# Side-chain swaps in a minibinder against an Lrp family regulator

The target was a DNA-binding Lrp family transcriptional regulator from Hyphomicrobiales.

Target sequence: MKPVFLQLQCAPGKTYEVADALFEREIVSELYSTSGEYDLLMKIYIEEGQDIGKFINQNILDIPGIVRSLTTLTFTAF

Starting binder sequence: SELIIGETYQLTDKNGKQYTGRVEAKYIGDYYSFLAPDPDNPDRVLKFNARVTDDKIDIRPVQAFDADSDAPFRPNQ

The predicted pose of the binder on its target:
């Protein structure tokens, strides 16, 4: 499995509701509140060979309150 | 109420199985990660996410990793 990182921008006042929904999806490895343009930084694991874009769209981006997302793929751990 | 990183607490999963977990880290929304020995496999250490509510530690939902693996799995599955 490969780690994938997501930065999520949440609608005003919705960050904790989004965080709760993410934890309920049982996909969260790590989840932090962040400063700047994004509100959350999340680490998840996706199986090799899965369609990463489809997984994210189906399991994460349907959560009400997410305004923007930025996905960072990983290739090699150092 | 906040838990203390490094302190040990009793955790109970959705199936009633109990673990003795040490707090590893705090996440947003009063979620914490815990490390706990697997009572059914003493050579295994598991990692859990749990939420603190009303001075109770509530595993909702249960997610676990082997200590030497980054891949999540469900305990008792």

All structures and changes in binding described here came from prediction, and none was measured.

## Contacts around target F23

The first design combined R60Y, in the binder's fifth strand, with R74H, in a loop. Binder R60 had only grazed target E24, while R74 had formed a salt bridge with target E26. The pair scored above the starting sequence and became the baseline. Y60 lay against target F23, E24 and E26, and H74 rested on target M1. An aromatic ring plausibly covered this patch better than a flexible arginine, although the effects of the two swaps could not be separated.

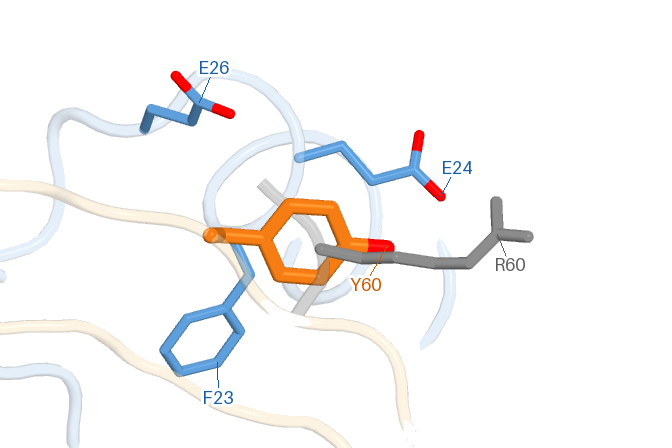
R60Y beside target F23, E24 and E26, with the old binder laid onto the new pose, the old side chain in gray, the new one in orange and target residues in blue. Dashes in these pictures mark polar contacts in a single prediction; the text goes by what most predictions agree on, which may be fewer bonds.

Y27M replaced a tyrosine in the binder's second strand that had touched target F23, E30, L31 and Y32 and hydrogen-bonded to the backbone of target S29. Computed binding went up, and the swap was kept. Methionine gave up the hydrogen bond but preserved the packing, while neighboring binder I28 gained contacts with target A19 and F23 and a backbone-to-backbone hydrogen bond with target L31. The slimmer, more pliable side chain may have let the strand settle closer to the target.

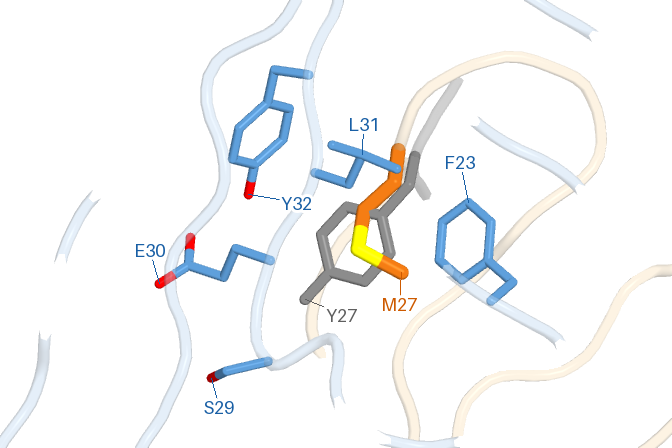
Y27M among target F23, S29, E30, L31 and Y32.

## The edge near target Y45

Q63G and Q77V were made together. Binder Q63, in the fifth strand, had leaned on target Y45, and the terminal Q77 had made marginal contact with target E47. This design ranked better and became the new baseline. Neither new residue held a steady contact, but binder F65 now met target Y45, and binder D70 formed a salt bridge with target K43 and a backbone hydrogen bond to Y45. The benefit therefore seemed indirect, perhaps because removing the side chain at position 63 made room for F65, though neither swap was tested alone.

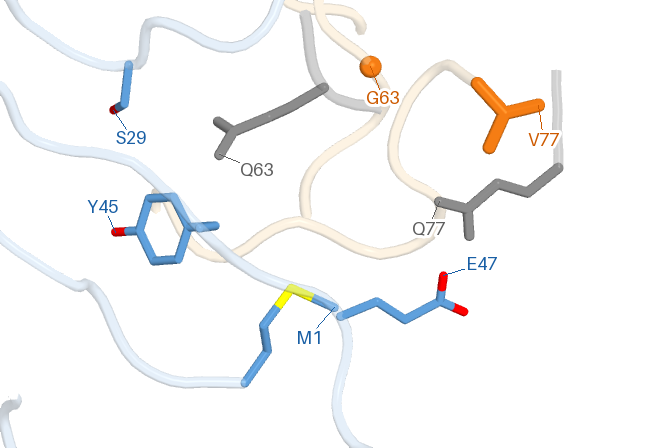
Q63G and Q77V, with target M1, S29, Y45 and E47.

## The binder's second and third strands

The next design paired M27L with I28Y. Binder M27 had contacted target F23, E30, L31 and Y32, while I28 had touched target Y16, A19, F23, L31, Y32 and S33 and shared a backbone hydrogen bond with L31. The result scored far below the baseline and was set aside. The binder shifted on the target, leaving L27 with F23 as its only partner. Y28 lay along the target helix and hydrogen-bonded to D20, but no longer reached the target strand containing L31. Tyrosine may have been too large for the space between helix and strand, although the leucine could also have contributed.

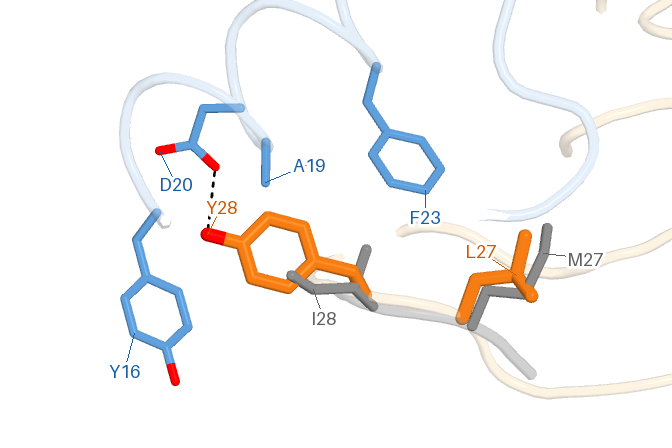
I28Y and M27L near target Y16, A19, D20 and F23, with the old binder laid onto the new pose.

S33G removed a small side chain in the binder's third strand that had brushed target S29. Computed binding was essentially unchanged, and the baseline stood. Glycine made no steady target contact, and the salt bridge between binder D70 and target K43 disappeared. Neither the serine nor that bridge appeared to contribute much in this setting.

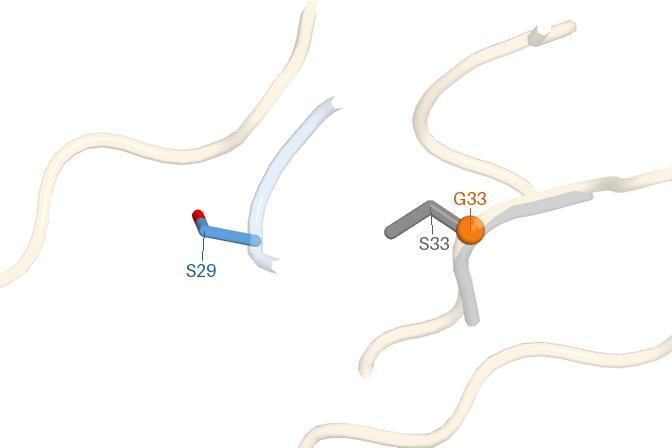
Binder swap S33G next to target S29.

## The fifth strand and the loop at target E26

K26Y, in the binder's second strand, was combined with P61V, in its fifth. The lysine had made only glancing contact with target Y32, as had the proline with target E26. Together the swaps were predicted to destabilize the complex, and they were dropped. Both new residues stayed at the fringe of the interface. Elsewhere the binder gained packing against target L40, E26 and I27, while its D70 lost the bonds to target K43 and Y45. These mixed changes did not clearly explain the decline.

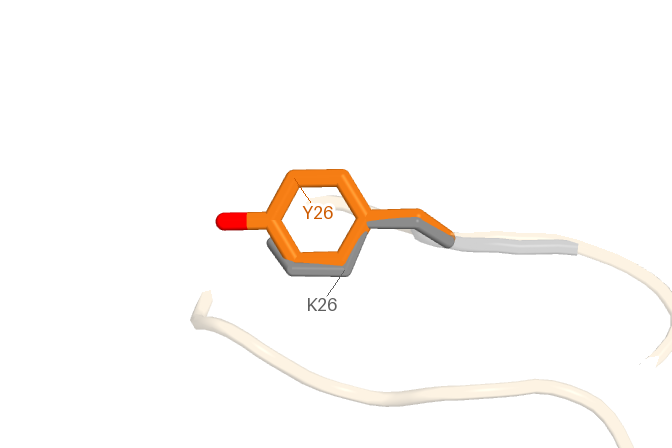
Binder swap K26Y, with no target residue close enough to be drawn.

Another design coupled P61V with V23A, which shortened a second-strand binder residue that had no steady target contact. It ranked worse than the baseline and was not kept. A23 likewise stayed out of contact, while V61 made a backbone hydrogen bond to target E26. Binder F65 and D70 lost their hold on target Y45, and D70 also parted from target K43. The smaller alanine might have loosened the binder's own fold, but the responsible swap could not be identified.

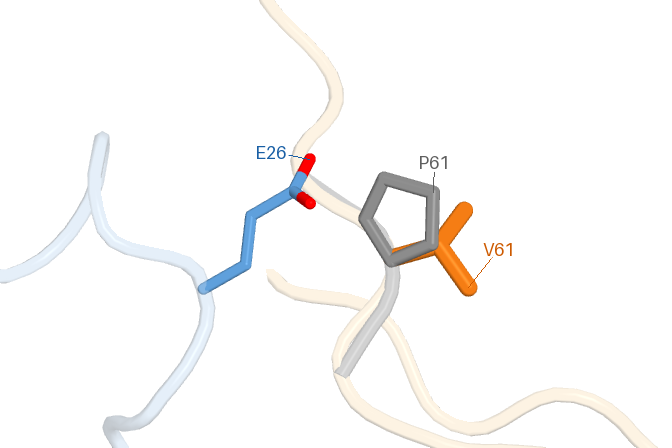
P61V beside target E26.

P61F and V62G altered adjacent binder residues, of which the proline had skimmed target E26 and the valine had rested against it. Computed binding went down, so the baseline was retained. F61 gained packing and a backbone hydrogen bond with E26, whereas G62 scarcely reached target V28 and S29. Farther away, binder M27 lost contact with target L31, and binder F65 with target Y45. Valine favors a strand conformation and glycine is much more flexible, so a less well anchored strand was one possible cause.

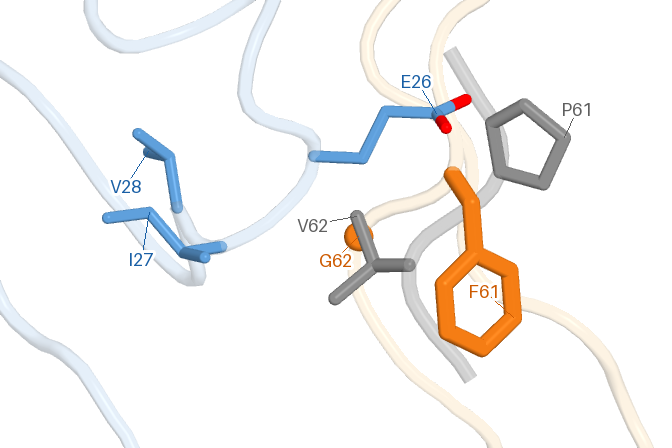
V62G and P61F alongside target E26, I27 and V28.

P61V was then paired with D58T, at a fifth-strand position where the binder's aspartate had no stable target partner. The design scored level with the baseline and was not adopted. T58 found no partner either, and V61 only grazed target E26. Binder V62 gained packing against target I27 and V28, while binder D70 and P72 lost contacts with target Y45, changes that may have offset each other. Valine at position 61 was thus tolerated in this combination, which cautioned against blaming it alone for the earlier declines.

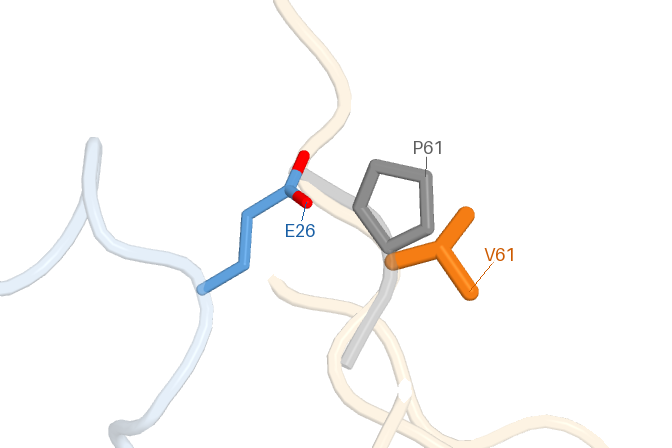
P61V shown with target E26.

Y60I was introduced alongside V62G. Binder Y60 had covered target F23 and E24, and V62 had contacted target E26. The combination ranked worse and was discarded. I60 reached F23 but not E24, and G62 kept only a faint contact with E26. Despite some new contacts elsewhere, binder I28 lost target F23 and binder K47 lost target S29. Both swaps reduced side-chain size, so poorer coverage of the target was a reasonable explanation, though the share of each remained unknown.

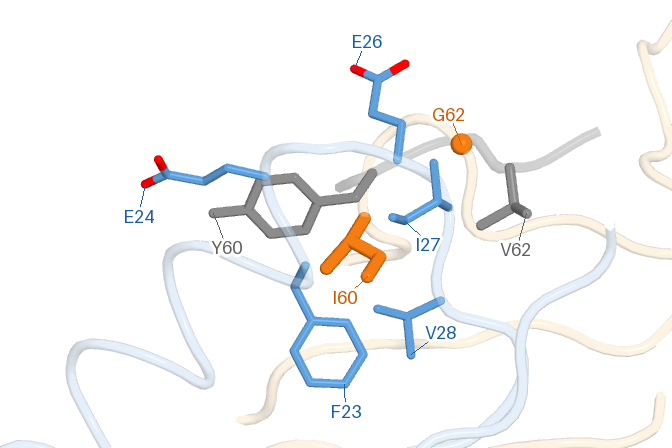
Y60I and V62G facing target F23, E24, E26, I27 and V28.

## The fourth strand and target S29

S33T and K47F changed two binder residues facing target S29. The binder's serine had touched it lightly, while the fourth-strand lysine had lain against it and hydrogen-bonded to its backbone. The design scored below the baseline, and neither swap was carried forward. T33 remained a marginal contact, and F47 kept the packing without the hydrogen bond. The binder gained contacts along target E26 to V28, but its F65 and D70 lost theirs with target Y45. A rigid ring and a branched threonine may together have fitted poorly around S29.

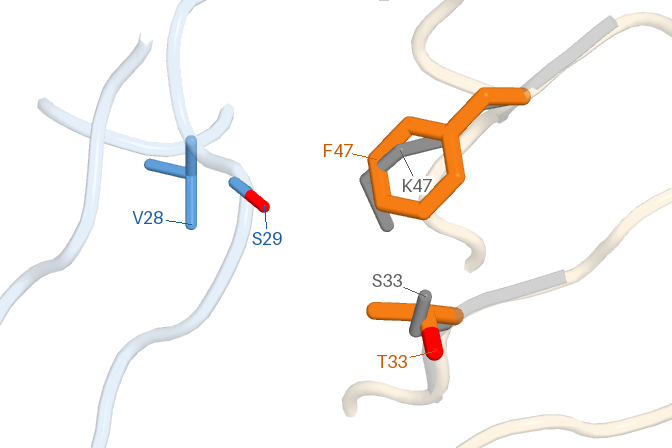
K47F and S33T near target V28 and S29.

M27L was next combined with N49H. Binder M27 had spanned target F23, E30, L31 and Y32, and N49, in the fourth strand, had touched F23 and hydrogen-bonded to the backbone of target V28. Computed binding fell steeply, and the baseline remained in place. The binder could not be positioned reliably, so no new contacts could be interpreted. Both designs containing M27L had now fared very poorly, which cast suspicion on a branched side chain there, but each had also changed another well-connected residue.

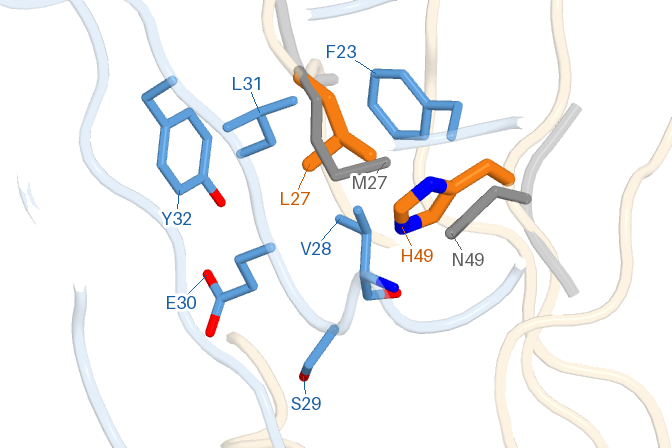
M27L and N49H, with the variant laid onto the earlier design's pose, near target F23, V28, S29, E30, L31 and Y32.

K47L, made alone, replaced the binder lysine that had provided packing and a hydrogen bond at target S29. This swap was predicted to stabilize the complex and joined the baseline. Leucine still lay against S29, and binder S33 now supplied a hydrogen bond to that residue's backbone. Binder V62 gained contact with target I27, and F65 with target M1, although binder D70 lost its bonds to target K43 and Y45. A compact aliphatic side chain may have avoided the cost of partly burying a charge without the bulk of phenylalanine.

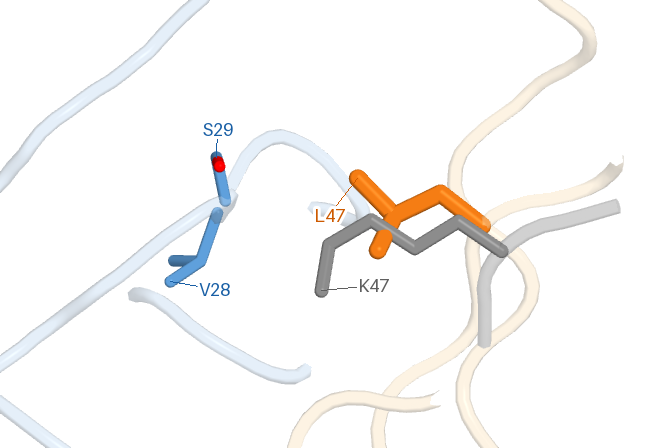
K47L beside target V28 and S29.

## Binder position 60 and the target helix

Y60K put a lysine in place of the binder ring that had rested on target F23 and E24. The design ranked far worse than the baseline and was rejected. K60 formed a salt bridge with target E24 and touched target E26, but did not reach F23, and binder M27 lost contact with target Y32. Although the nearby glutamates offered complementary charge, a salt bridge was apparently a poor substitute for aromatic packing, perhaps because water competes well for charged groups.

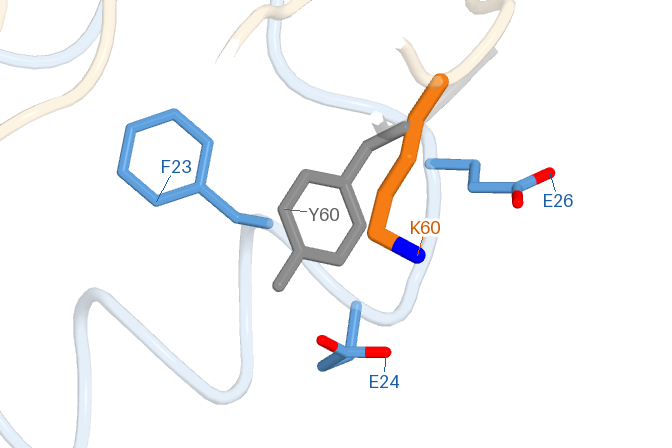
Y60K with target F23, E24 and E26.

Y60N replaced the same tyrosine and was accompanied by A71F, at a binder loop residue that had just brushed target Y45. Predicted binding dropped sharply, and both swaps were abandoned. No dependable binding arrangement emerged, so contacts could not account for the result. A short, polar asparagine would be expected to cover target F23 poorly, but an effect of the larger loop residue could not be excluded.

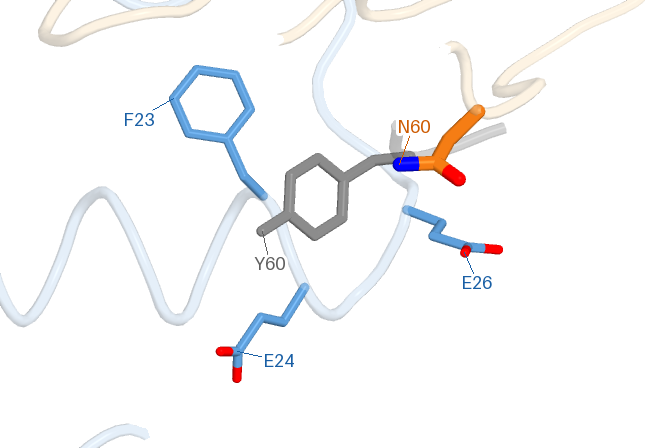
Y60N shown with target F23, E24 and E26.

Y31W and Y60H exchanged two binder tyrosines for other aromatic residues. Y31, in the third strand, had hydrogen-bonded to target D20 and touched target F23, while Y60 had contacted target F23 and E24. The pair scored far below the baseline and was not retained. W31 preserved both interactions of its predecessor, whereas H60 left F23 and E24 for target E26. This pattern pointed toward the smaller, more polar histidine as the likelier cause, in keeping with Y60K, without ruling out a cost from tryptophan.

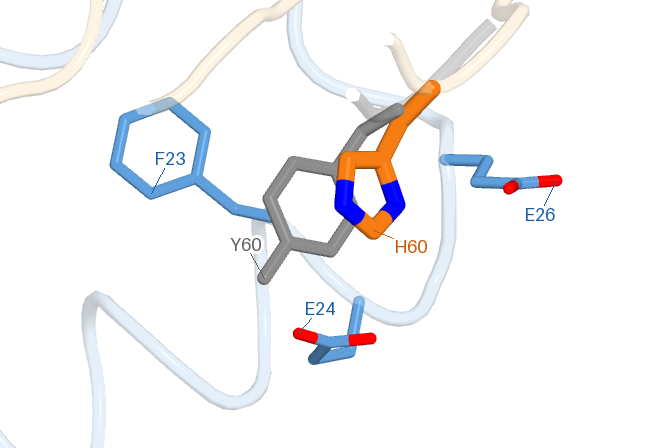
Y60H near target F23, E24 and E26.

## The interface as a whole

The best design was the baseline established by K47L. It carried Y27M, K47L, R60Y, Q63G, R74H and Q77V, ranked far better than the starting binder, and had a confidently predicted interface.

Final binder sequence: SELIIGETYQLTDKNGKQYTGRVEAKMIGDYYSFLAPDPDNPDRVLLFNARVTDDKIDIYPVGAFDADSDAPFHPNV

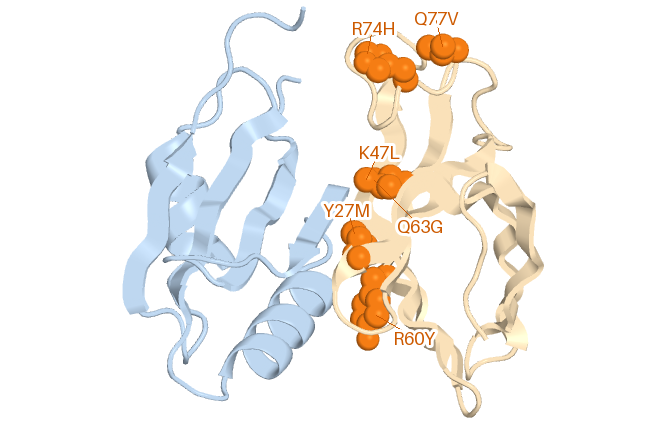
The whole final complex, with the target in pale blue, the binder in pale orange and side chains that differ from the start as orange spheres.

The predictions favored a binder that surrounded target F23, using positions 27, 28, 31, 49 and 60, and hydrogen-bonded to the nearby target backbone. Flexible methionine was preferred to tyrosine at binder position 27, beside an isoleucine at 28 that fitted between helix and strand and paired with the backbone of target L31. Binder Y31, S33 and N49 supplied hydrogen bonds to target D20, S29 and V28, respectively, although none was shown to be indispensable. Position 47 did best with a medium-sized aliphatic residue, and position 60 with a tyrosine reaching both target F23 and E24. At the edges, binder V62 covered target E26 and I27, while F65 and P72 met target Y45.

The clearest thing to avoid was trading the aromatic contact at binder position 60 for a salt bridge. On the less certain evidence of paired swaps, the predictions also disfavored smaller residues at 60, leucine at 27, bulky rings at 28 or 47, histidine at 49 and glycine at 62. Overall, they favored close, well-sized packing around target F23 and S29 over added charge pairs.